# Designing a nanobody against a ferredoxin subunit

A leucine in one of the target's loops is the landmark of this site, with the starting nanobody gathering several side chains around it. The target is the ferredoxin subunit of a non-heme iron oxygenase. Every structure and binding outcome here comes from computation, and nothing has been measured.

Target: MAKHLVGKIDDLEVDTMQKVVVDGQEICLAHAEDGGYYAIADICTHEEYSLSEGELWGLDVECPAHGSRFNLQTGAVTGLPAVVPARTYPVTVEGDDVYIEI

Starting nanobody: QVQLQESGGGLVQPGGSLTLSCAASGYTDRPIFNGWFRQAPGKENEGVAAIDGSDGITTYADSVKGRFTISRDNAKDTVYLRMNSLKPEDTAIYYCASLGLDRGTGEYPQYWGQGTQVTVSS

Predicted complex (target, then binder):
Amino acid sequence: MAKHLVGKIDDLEVDTMQKVVVDGQEICLAHAEDGGYYAIADICTHEEYSLSEGELWGLDVECPAHGSRFNLQTGAVTGLPAVVPARTYPVTVEGDDVYIEI
Amino acid sequence: QVQLQESGGGLVQPGGSLTLSCAASGYTDRPIFNGWFRQAPGKENEGVAAIDGSDGITTYADSVKGRFTISRDNAKDTVYLRMNSLKPEDTAIYYCASLGLDRGTGEYPQYWGQGTQVTVSS
Repeated sequence: MAKHLVGKIDDLEVDTMQKVVVDGQEICLAHAEDGGYYAIADICTHEEYSLSEGELWGLDVECPAHGSRFNLQTGAVTGLPAVVPARTYPVTVEGDDVYIEI
Repeated sequence: QVQLQESGGGLVQPGGSLTLSCAASGYTDRPIFNGWFRQAPGKENEGVAAIDGSDGITTYADSVKGRFTISRDNAKDTVYLRMNSLKPEDTAIYYCASLGLDRGTGEYPQYWGQGTQVTVSS
């Protein structure tokens, strides 16, 4: 696993998300209401829609297409129609720098 | 008011079978998806199976593929989970869920049952 710089802490407001591409993988980087940064595969496991274009509900991300929900910490499905969990990635903040490990 | 009520849980030996039922009432429109989730002691809630209300396509968690079958009886407004070849790791509270579509708002309201216990032990 290697750390990849993906941005600065000021680039992403609380309760928002952005898509980043790390080592060829599309990843949803979320700045959740608890102040934490989380990384989850950007492609919804039900259909191939972008989670970063959806909404955050606490520590869950909601897919924009049919409302599948996933827990940001574990990738577990928390709402239909998805049933397959999404992959999560460790996020490290060092100073003002945000890293994702792949 | 949409209400979902599970039944059919119980105690069963490894290798046994159970069928869970989920009776629904109070819908304005039939849900676009139905599904089952489960939560084992000390674990996260996890998806088990889903069925698309329009075309009947089913999706399963890898841990249950080939052993569990979801089905839907529209005449009875009832969703089933037929569970075969049960294992101790299938022990959990099983919840049925439905996903609607609010045509006025474009929202996807989700509804959940209260859960039914399935215990698999020798």

Numbering is sequential along each chain, not an antibody scheme. The landmark is target Leu80, contacted by binder Phe37, Ala97, Leu99 and Gln110. Binder Phe33 and Tyr108 meet nearby target His66. Each variant is built on the current lead, initially the starting nanobody.

## CDR1 and CDR3 around target His66

Let's talk about Phe33Gln. It is predicted to hurt binding. In CDR1, Phe33 rests against target His46, His66 and Pro81, while the glutamine variant has no reliable pose. Losing that ring contact may matter, but there are no dependable new contacts to inspect.

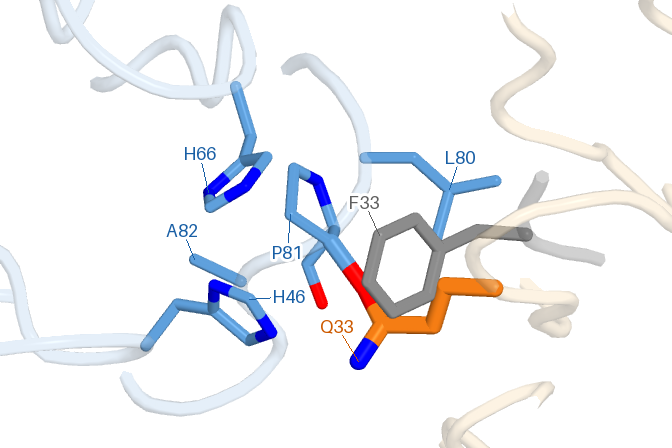
Phe33Gln beside target His46, His66 and Pro81, with the old side chain gray, the new one orange and target residues blue. The close-ups each come from a single predicted structure, whose polar contacts are dashed; the text counts only contacts that most of the models share.

The binder with Gly35Met/Tyr108Val is predicted to underperform the current lead badly. Gly35 in CDR1 only grazes target Leu80, while Tyr108 in CDR3 lies against target His66 and hydrogen-bonds to the Ala65 backbone. No convincing pose emerges. Methionine could crowd the interface and valine cannot make that bond, so either might be responsible.

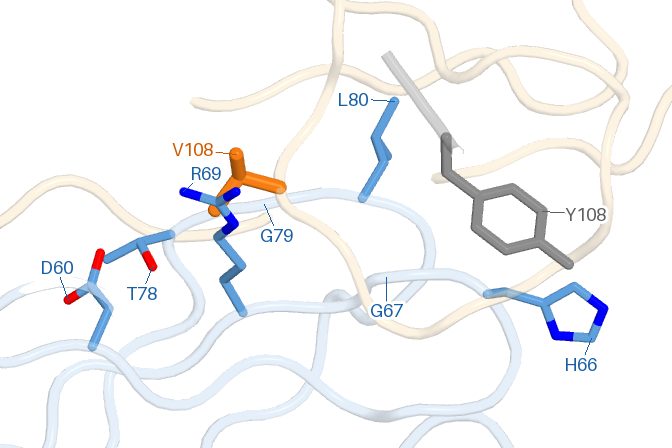
Tyr108Val near target His66 and Gly67, with the variant overlaid on the earlier design's pose.

For the Leu99Gln variant, we'd expect stronger binding than the current lead's. Leucine at this CDR3 position simply leans on target Leu80. Glutamine keeps that contact and adds hydrogen bonds to the backbone of target His66 and Leu80, probably because its amide can satisfy polar groups that leucine cannot. This becomes the current lead.

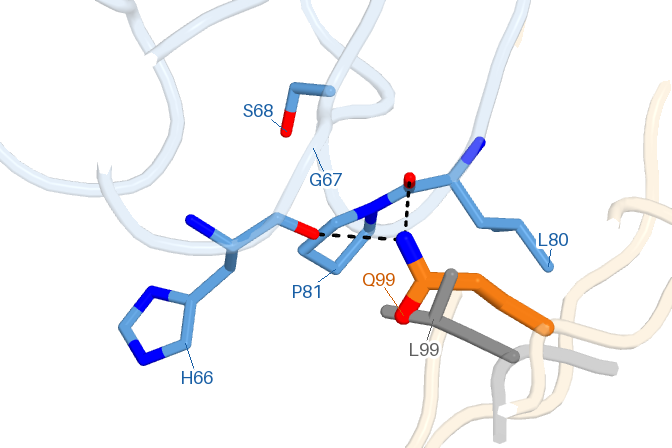
Leu99Gln beside target His66, Gly67 and Leu80.

Honestly, the Phe33Glu/Ala50Ser mutant looks like a wash for predicted binding. Glu33 gives up the target histidines and sits against Leu80 and Pro81, while CDR2 position 50 stays in marginal contact. Elsewhere, binder Gln110 and Trp112 gain contacts while Glu44 and Thr59 lose some, so the effects may cancel. The current lead stays.

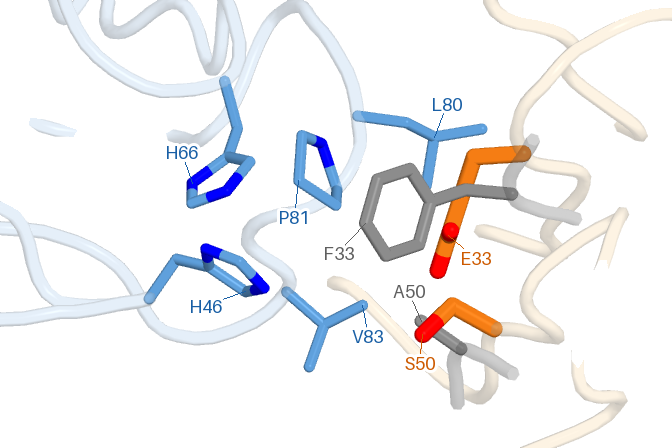
Phe33Glu/Ala50Ser near target His66, Leu80, Pro81 and Val83.

Next the binder receives Phe33Met/Gly35Met/Gln110Ser. The predicted outcome is a steep decline. These mutations remove the ring against the target histidines, add bulk near target Leu80, and shorten the CDR3 side chain that touches target Gly79 and bonds to the Leu80 backbone. The model cannot place this variant confidently, and blame can't be divided.

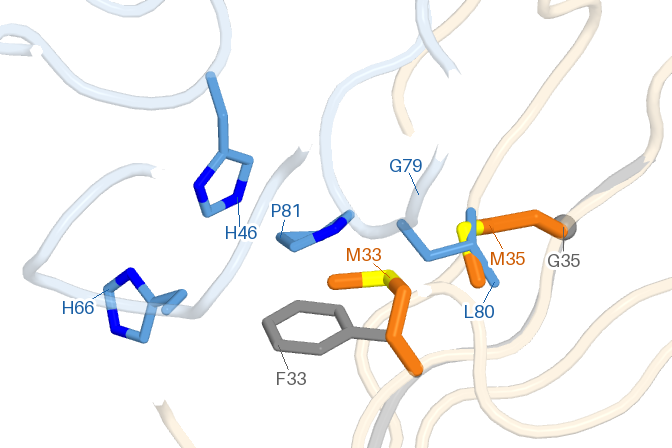
Phe33Met/Gly35Met near target His66, Leu80 and Pro81, overlaid on the earlier design's pose.

## The backbone at target Gly67 and Leu80

Let's talk about Gln99Lys/Glu107Lys/Pro109His, all in CDR3. The combination is predicted to help binding. Lys99 keeps the packing and backbone bond at target Leu80, and trades the His66 backbone bond for one to Gly67. Position 107 goes from brushing target Trp57 to brushing Glu55, and 109 has no lasting contact either way.

Lysine's hydrocarbon stem and hydrogen-bond-donating tip plausibly suit this spot, though the credit belongs to the set. All three mutations enter the current lead.

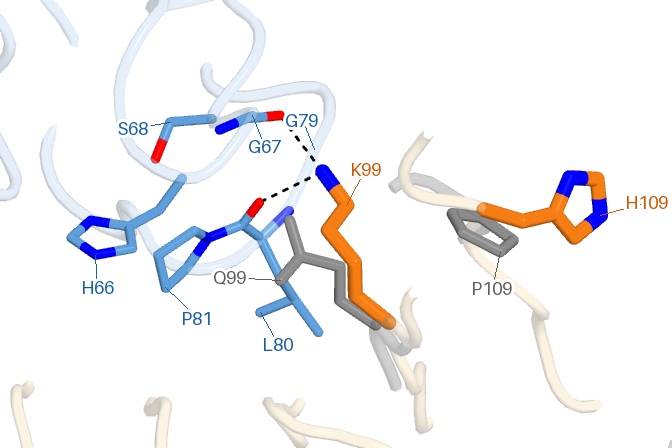
Gln99Lys and Pro109His, shown with target His66, Gly67 and Leu80.

The binder with Lys99Ile is predicted to fall far short of the current lead. Isoleucine nestles against target Gly67 and Leu80, but its side chain cannot bond to their backbone. Binder Phe33, Tyr108 and Gln110 pick up contacts, apparently too little to replace lysine's polar tip.

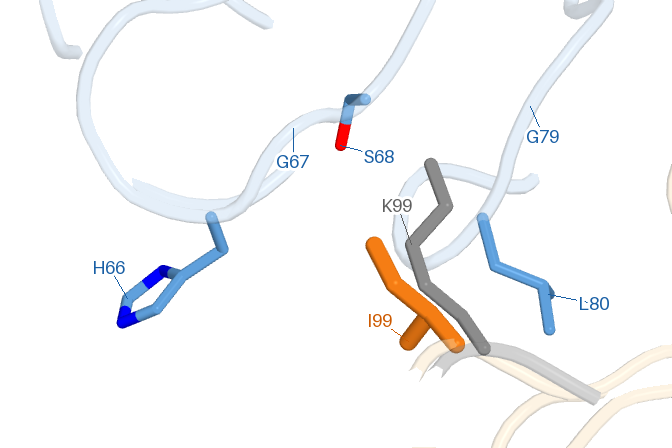
Lys99Ile beside target Gly67 and Leu80.

For the Asn34Tyr/Gly35Ser/Gln110His variant, we'd expect much weaker binding. Both CDR1 residues originally just skim target Leu80, while Gln110 lies over target Gly79 and Leu80 and bonds to the latter's backbone. The variant finds no trustworthy pose. Crowding around Leu80 is possible, but no mutation is isolated.

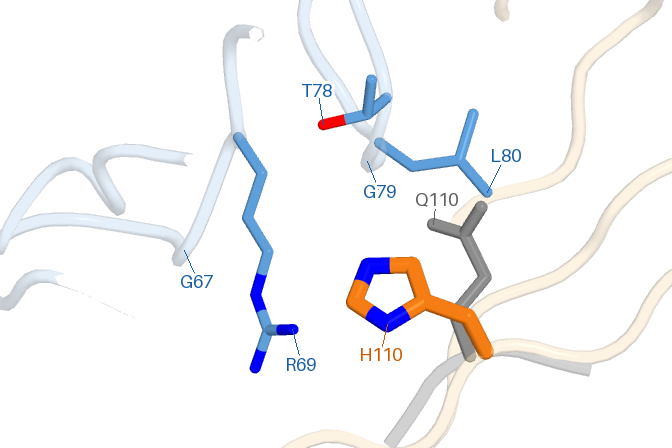
Gln110His near target Thr78, Gly79 and Leu80.

Honestly, the Asp29Ser/Gln110Asp mutant looks level with the current lead in predicted binding. CDR1 position 29 makes no stable contact before or after. The shorter Asp110 loses the bond to target Leu80 and only brushes Thr78 and Gly79, which suggests the bond is dispensable here. The pair is not carried forward.

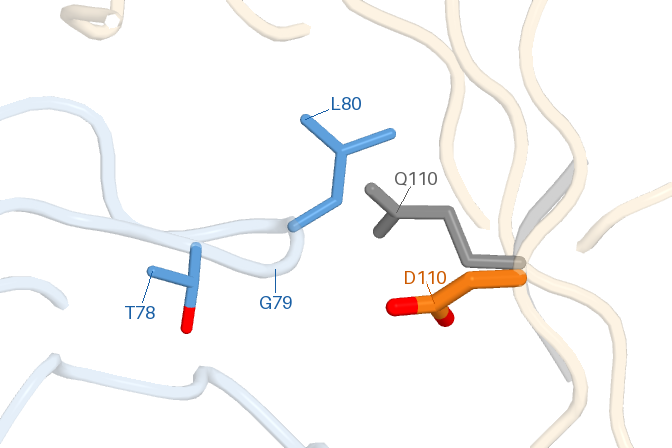
Gln110Asp beside target Thr78, Gly79 and Leu80.

A single change is made: Lys99Val. The predicted outcome is a decline. Valine still touches target Leu80, but lysine's backbone bonds to Gly67 and Leu80 are gone. Although binder Gln110 gains a bond to target Gly67, nonpolar packing at 99 again seems insufficient.

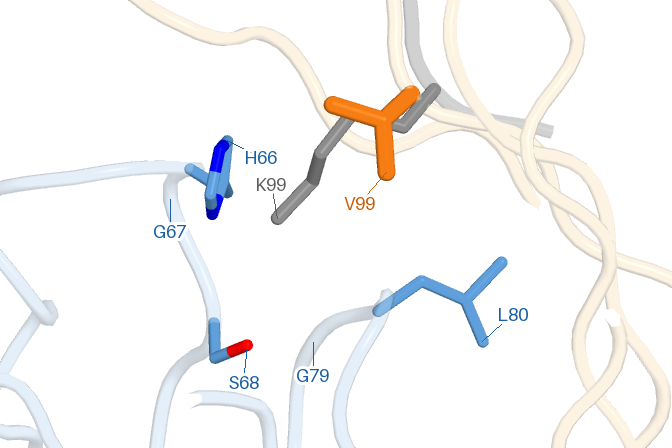
Lys99Val beside target Gly67 and Leu80.

## The loop from target Thr78 to Pro81

Let's talk about Gln110Tyr. It is predicted to hurt binding severely. Glutamine fits against target Gly79 and Leu80 and bonds to the Leu80 backbone, whereas tyrosine leaves the pose unresolved. Since the aspartate variant lost that bond at no evident cost, the bulky ring is the likelier problem.

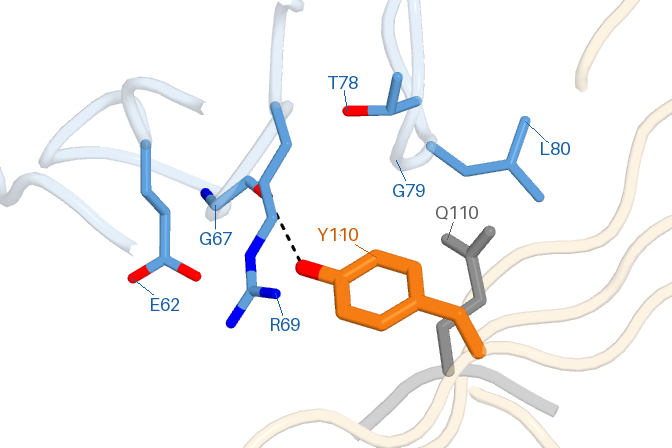
Gln110Tyr near target Arg69, Gly79 and Leu80.

The binder with Phe33Glu/Tyr108Ile is predicted to underperform the current lead. Glu33 retains target Leu80 and Pro81 but loses His66, and Ile108 lets go of His66 and Gly67. Binder Ala97 also slips off target Leu80. Glu33 was tolerated in an earlier pairing, which points tentatively to the missing tyrosine.

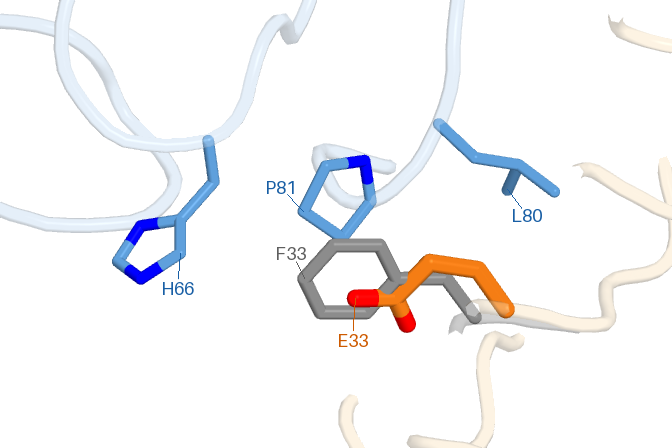
Phe33Glu beside target His66, Leu80 and Pro81.

For the Asp55Ser/Gln110Asp variant, we'd expect binding on par with the current lead's. CDR2 position 55 has no persistent contact as either residue. Asp110 again drops glutamine's packing and backbone bond, merely skimming target Thr78, Gly79 and Leu80. A small side chain seems acceptable here, but the current lead stays.

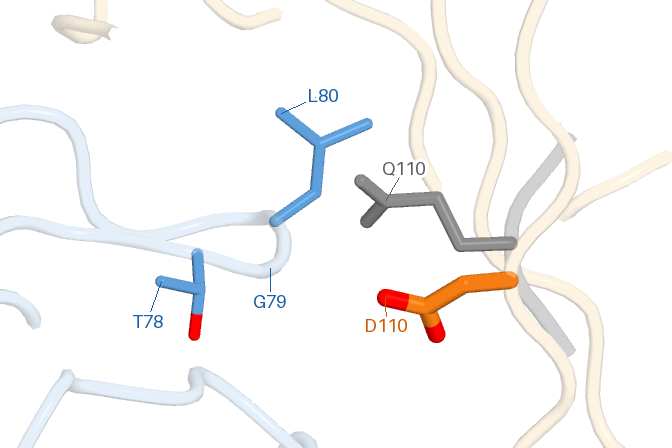
Gln110Asp near target Thr78, Gly79 and Leu80.

## CDR1 and CDR2 at the edge of the interface

Honestly, the Pro31Ile/Gly53Val mutant looks like an improvement in predicted binding. Neither CDR1 position 31 nor CDR2 position 53 holds a target contact before or after, though binder Phe33 regains target His46. Replacing proline and glycine could reshape the loops, but the direct contacts don't explain the result. Both mutations join the current lead.

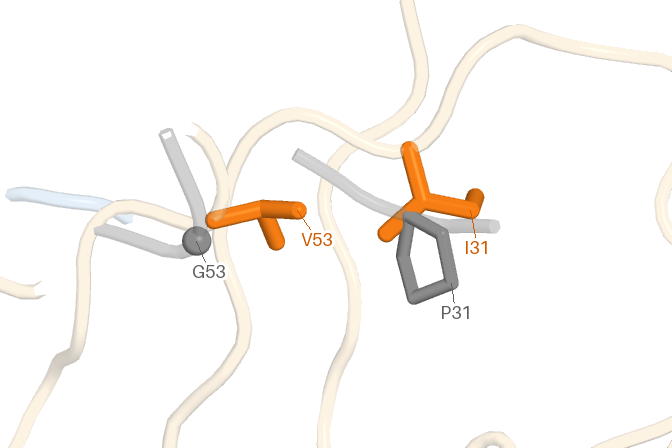
Pro31Ile/Gly53Val, with no target residue close enough to be drawn.

The next change is Ile32Thr/Phe33Thr, in CDR1. The predicted outcome is an improvement. Position 32 loses its faint touch on target His66, and Thr33 leaves the target histidines to sit against Leu80 and Pro81. Binder Phe37, Ala50 and Ala97 also shed contacts, so the gain has no obvious contact explanation. An aromatic at 33 is evidently optional in this setting, and the pair becomes part of the current lead.

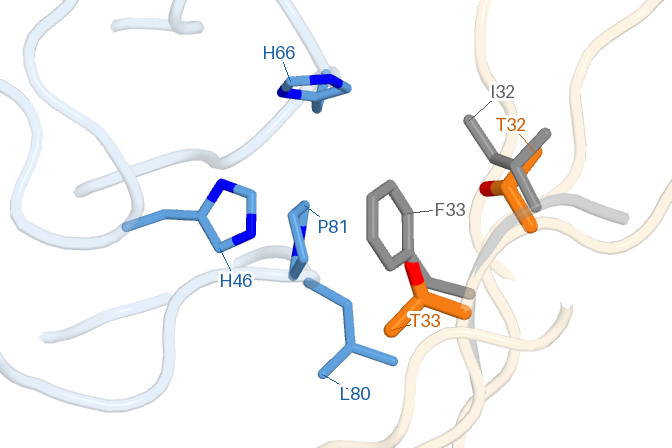
Ile32Thr/Phe33Thr near target His46, His66, Leu80 and Pro81.

## CDR3 along target Ala65 to Arg69

Let's talk about Tyr108Ile by itself. It is predicted to weaken binding sharply. Tyrosine lies along target His66 and Gly67 and hydrogen-bonds to the Ala65 backbone, while isoleucine keeps no steady contact. It probably lacks both the reach and the polar group needed, although this variant cannot separate the ring's contribution from the hydroxyl's.

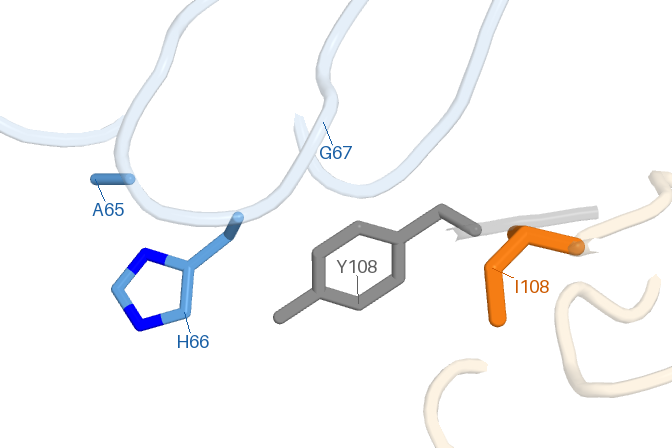
Tyr108Ile beside target Ala65, His66 and Gly67.

The binder with Lys99Ile, now in the updated background, is predicted to trail the current lead. Here Lys99 sits near target Arg69, a potentially repulsive pairing of positive charges. Isoleucine removes that and packs against target Gly67 and Leu80, but forfeits the bonds to their backbone. Those bonds appear to be worth more than the charge costs.

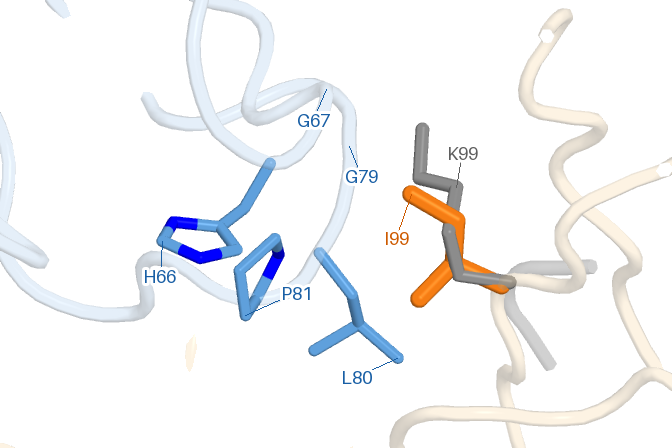
Lys99Ile beside target Gly67, Gly79 and Leu80.

For the Thr59Lys/Tyr108Thr/Gln110Glu variant, we'd expect far weaker binding. In CDR2, position 59 moves from grazing target Pro81 and Val83 to resting on His46. Glu110 preserves glutamine's Gly79 contact and Leu80 backbone bond. Thr108 loses the hold on target Ala65, His66 and Gly67 and only brushes Glu62 and Arg69. That loss is the main suspect, given Tyr108Ile, though the new charges could contribute.

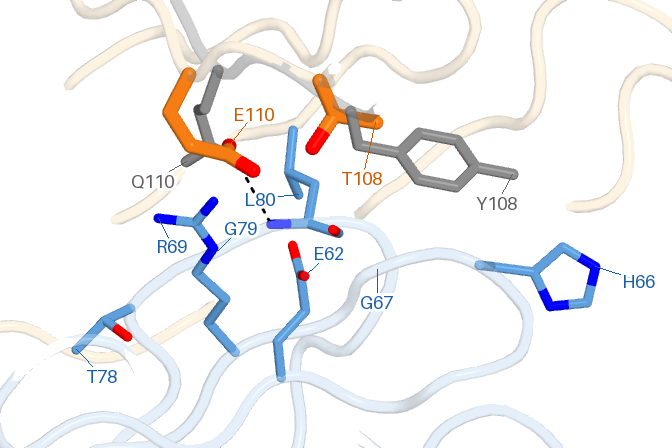
Tyr108Thr and Gln110Glu near target His66, Arg69, Gly79 and Leu80.

## What this target wants

The best design overall carries Pro31Ile/Ile32Thr/Phe33Thr/Gly53Val/Leu99Lys/Glu107Lys/Pro109His. It is predicted to bind far better than the starting nanobody, with a confidently modelled interface.

Final nanobody: QVQLQESGGGLVQPGGSLTLSCAASGYTDRITTNGWFRQAPGKENEGVAAIDVSDGITTYADSVKGRFTISRDNAKDTVYLRMNSLKPEDTAIYYCASKGLDRGTGKYHQYWGQGTQVTVSS

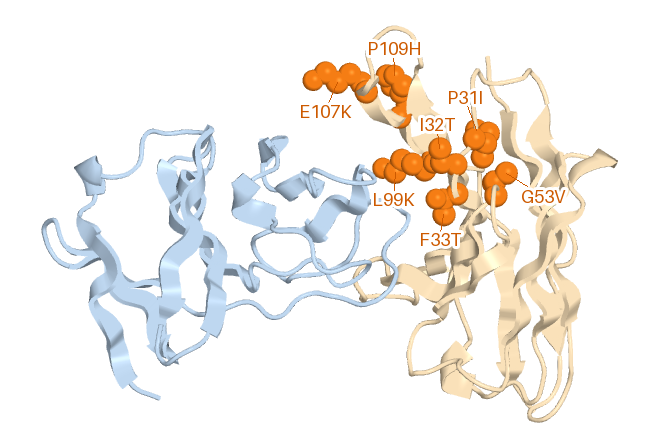
The whole final complex, with the target pale blue, the binder pale orange and side chains that differ from the start as orange spheres.

The predictions favor a binder that surrounds target Leu80 while hydrogen-bonding to the nearby backbone. At binder position 99, that means a long side chain with a donor at its tip, such as lysine or glutamine, over leucine, isoleucine or valine. At 108 they favor tyrosine, lying along target His66 and Gly67 and reaching Ala65. Every variant that replaces it fares worse.

Binder position 110 accepts glutamine or, in the pairings tried, aspartate beside target Gly79, but tyrosine is one to avoid. Position 33 can be a small threonine against target Leu80 and Pro81, at least alongside Thr32. Binder Gly35 is safest left alone, since every variant changing it loses a reliable pose, though always with other mutations present.

In the framework, binder Phe37 covers target Val77 and Leu80, and Glu44 bonds to target Thr74 and touches Ala76. Both support the modelled interface, but neither is mutated, so their preferences remain untested.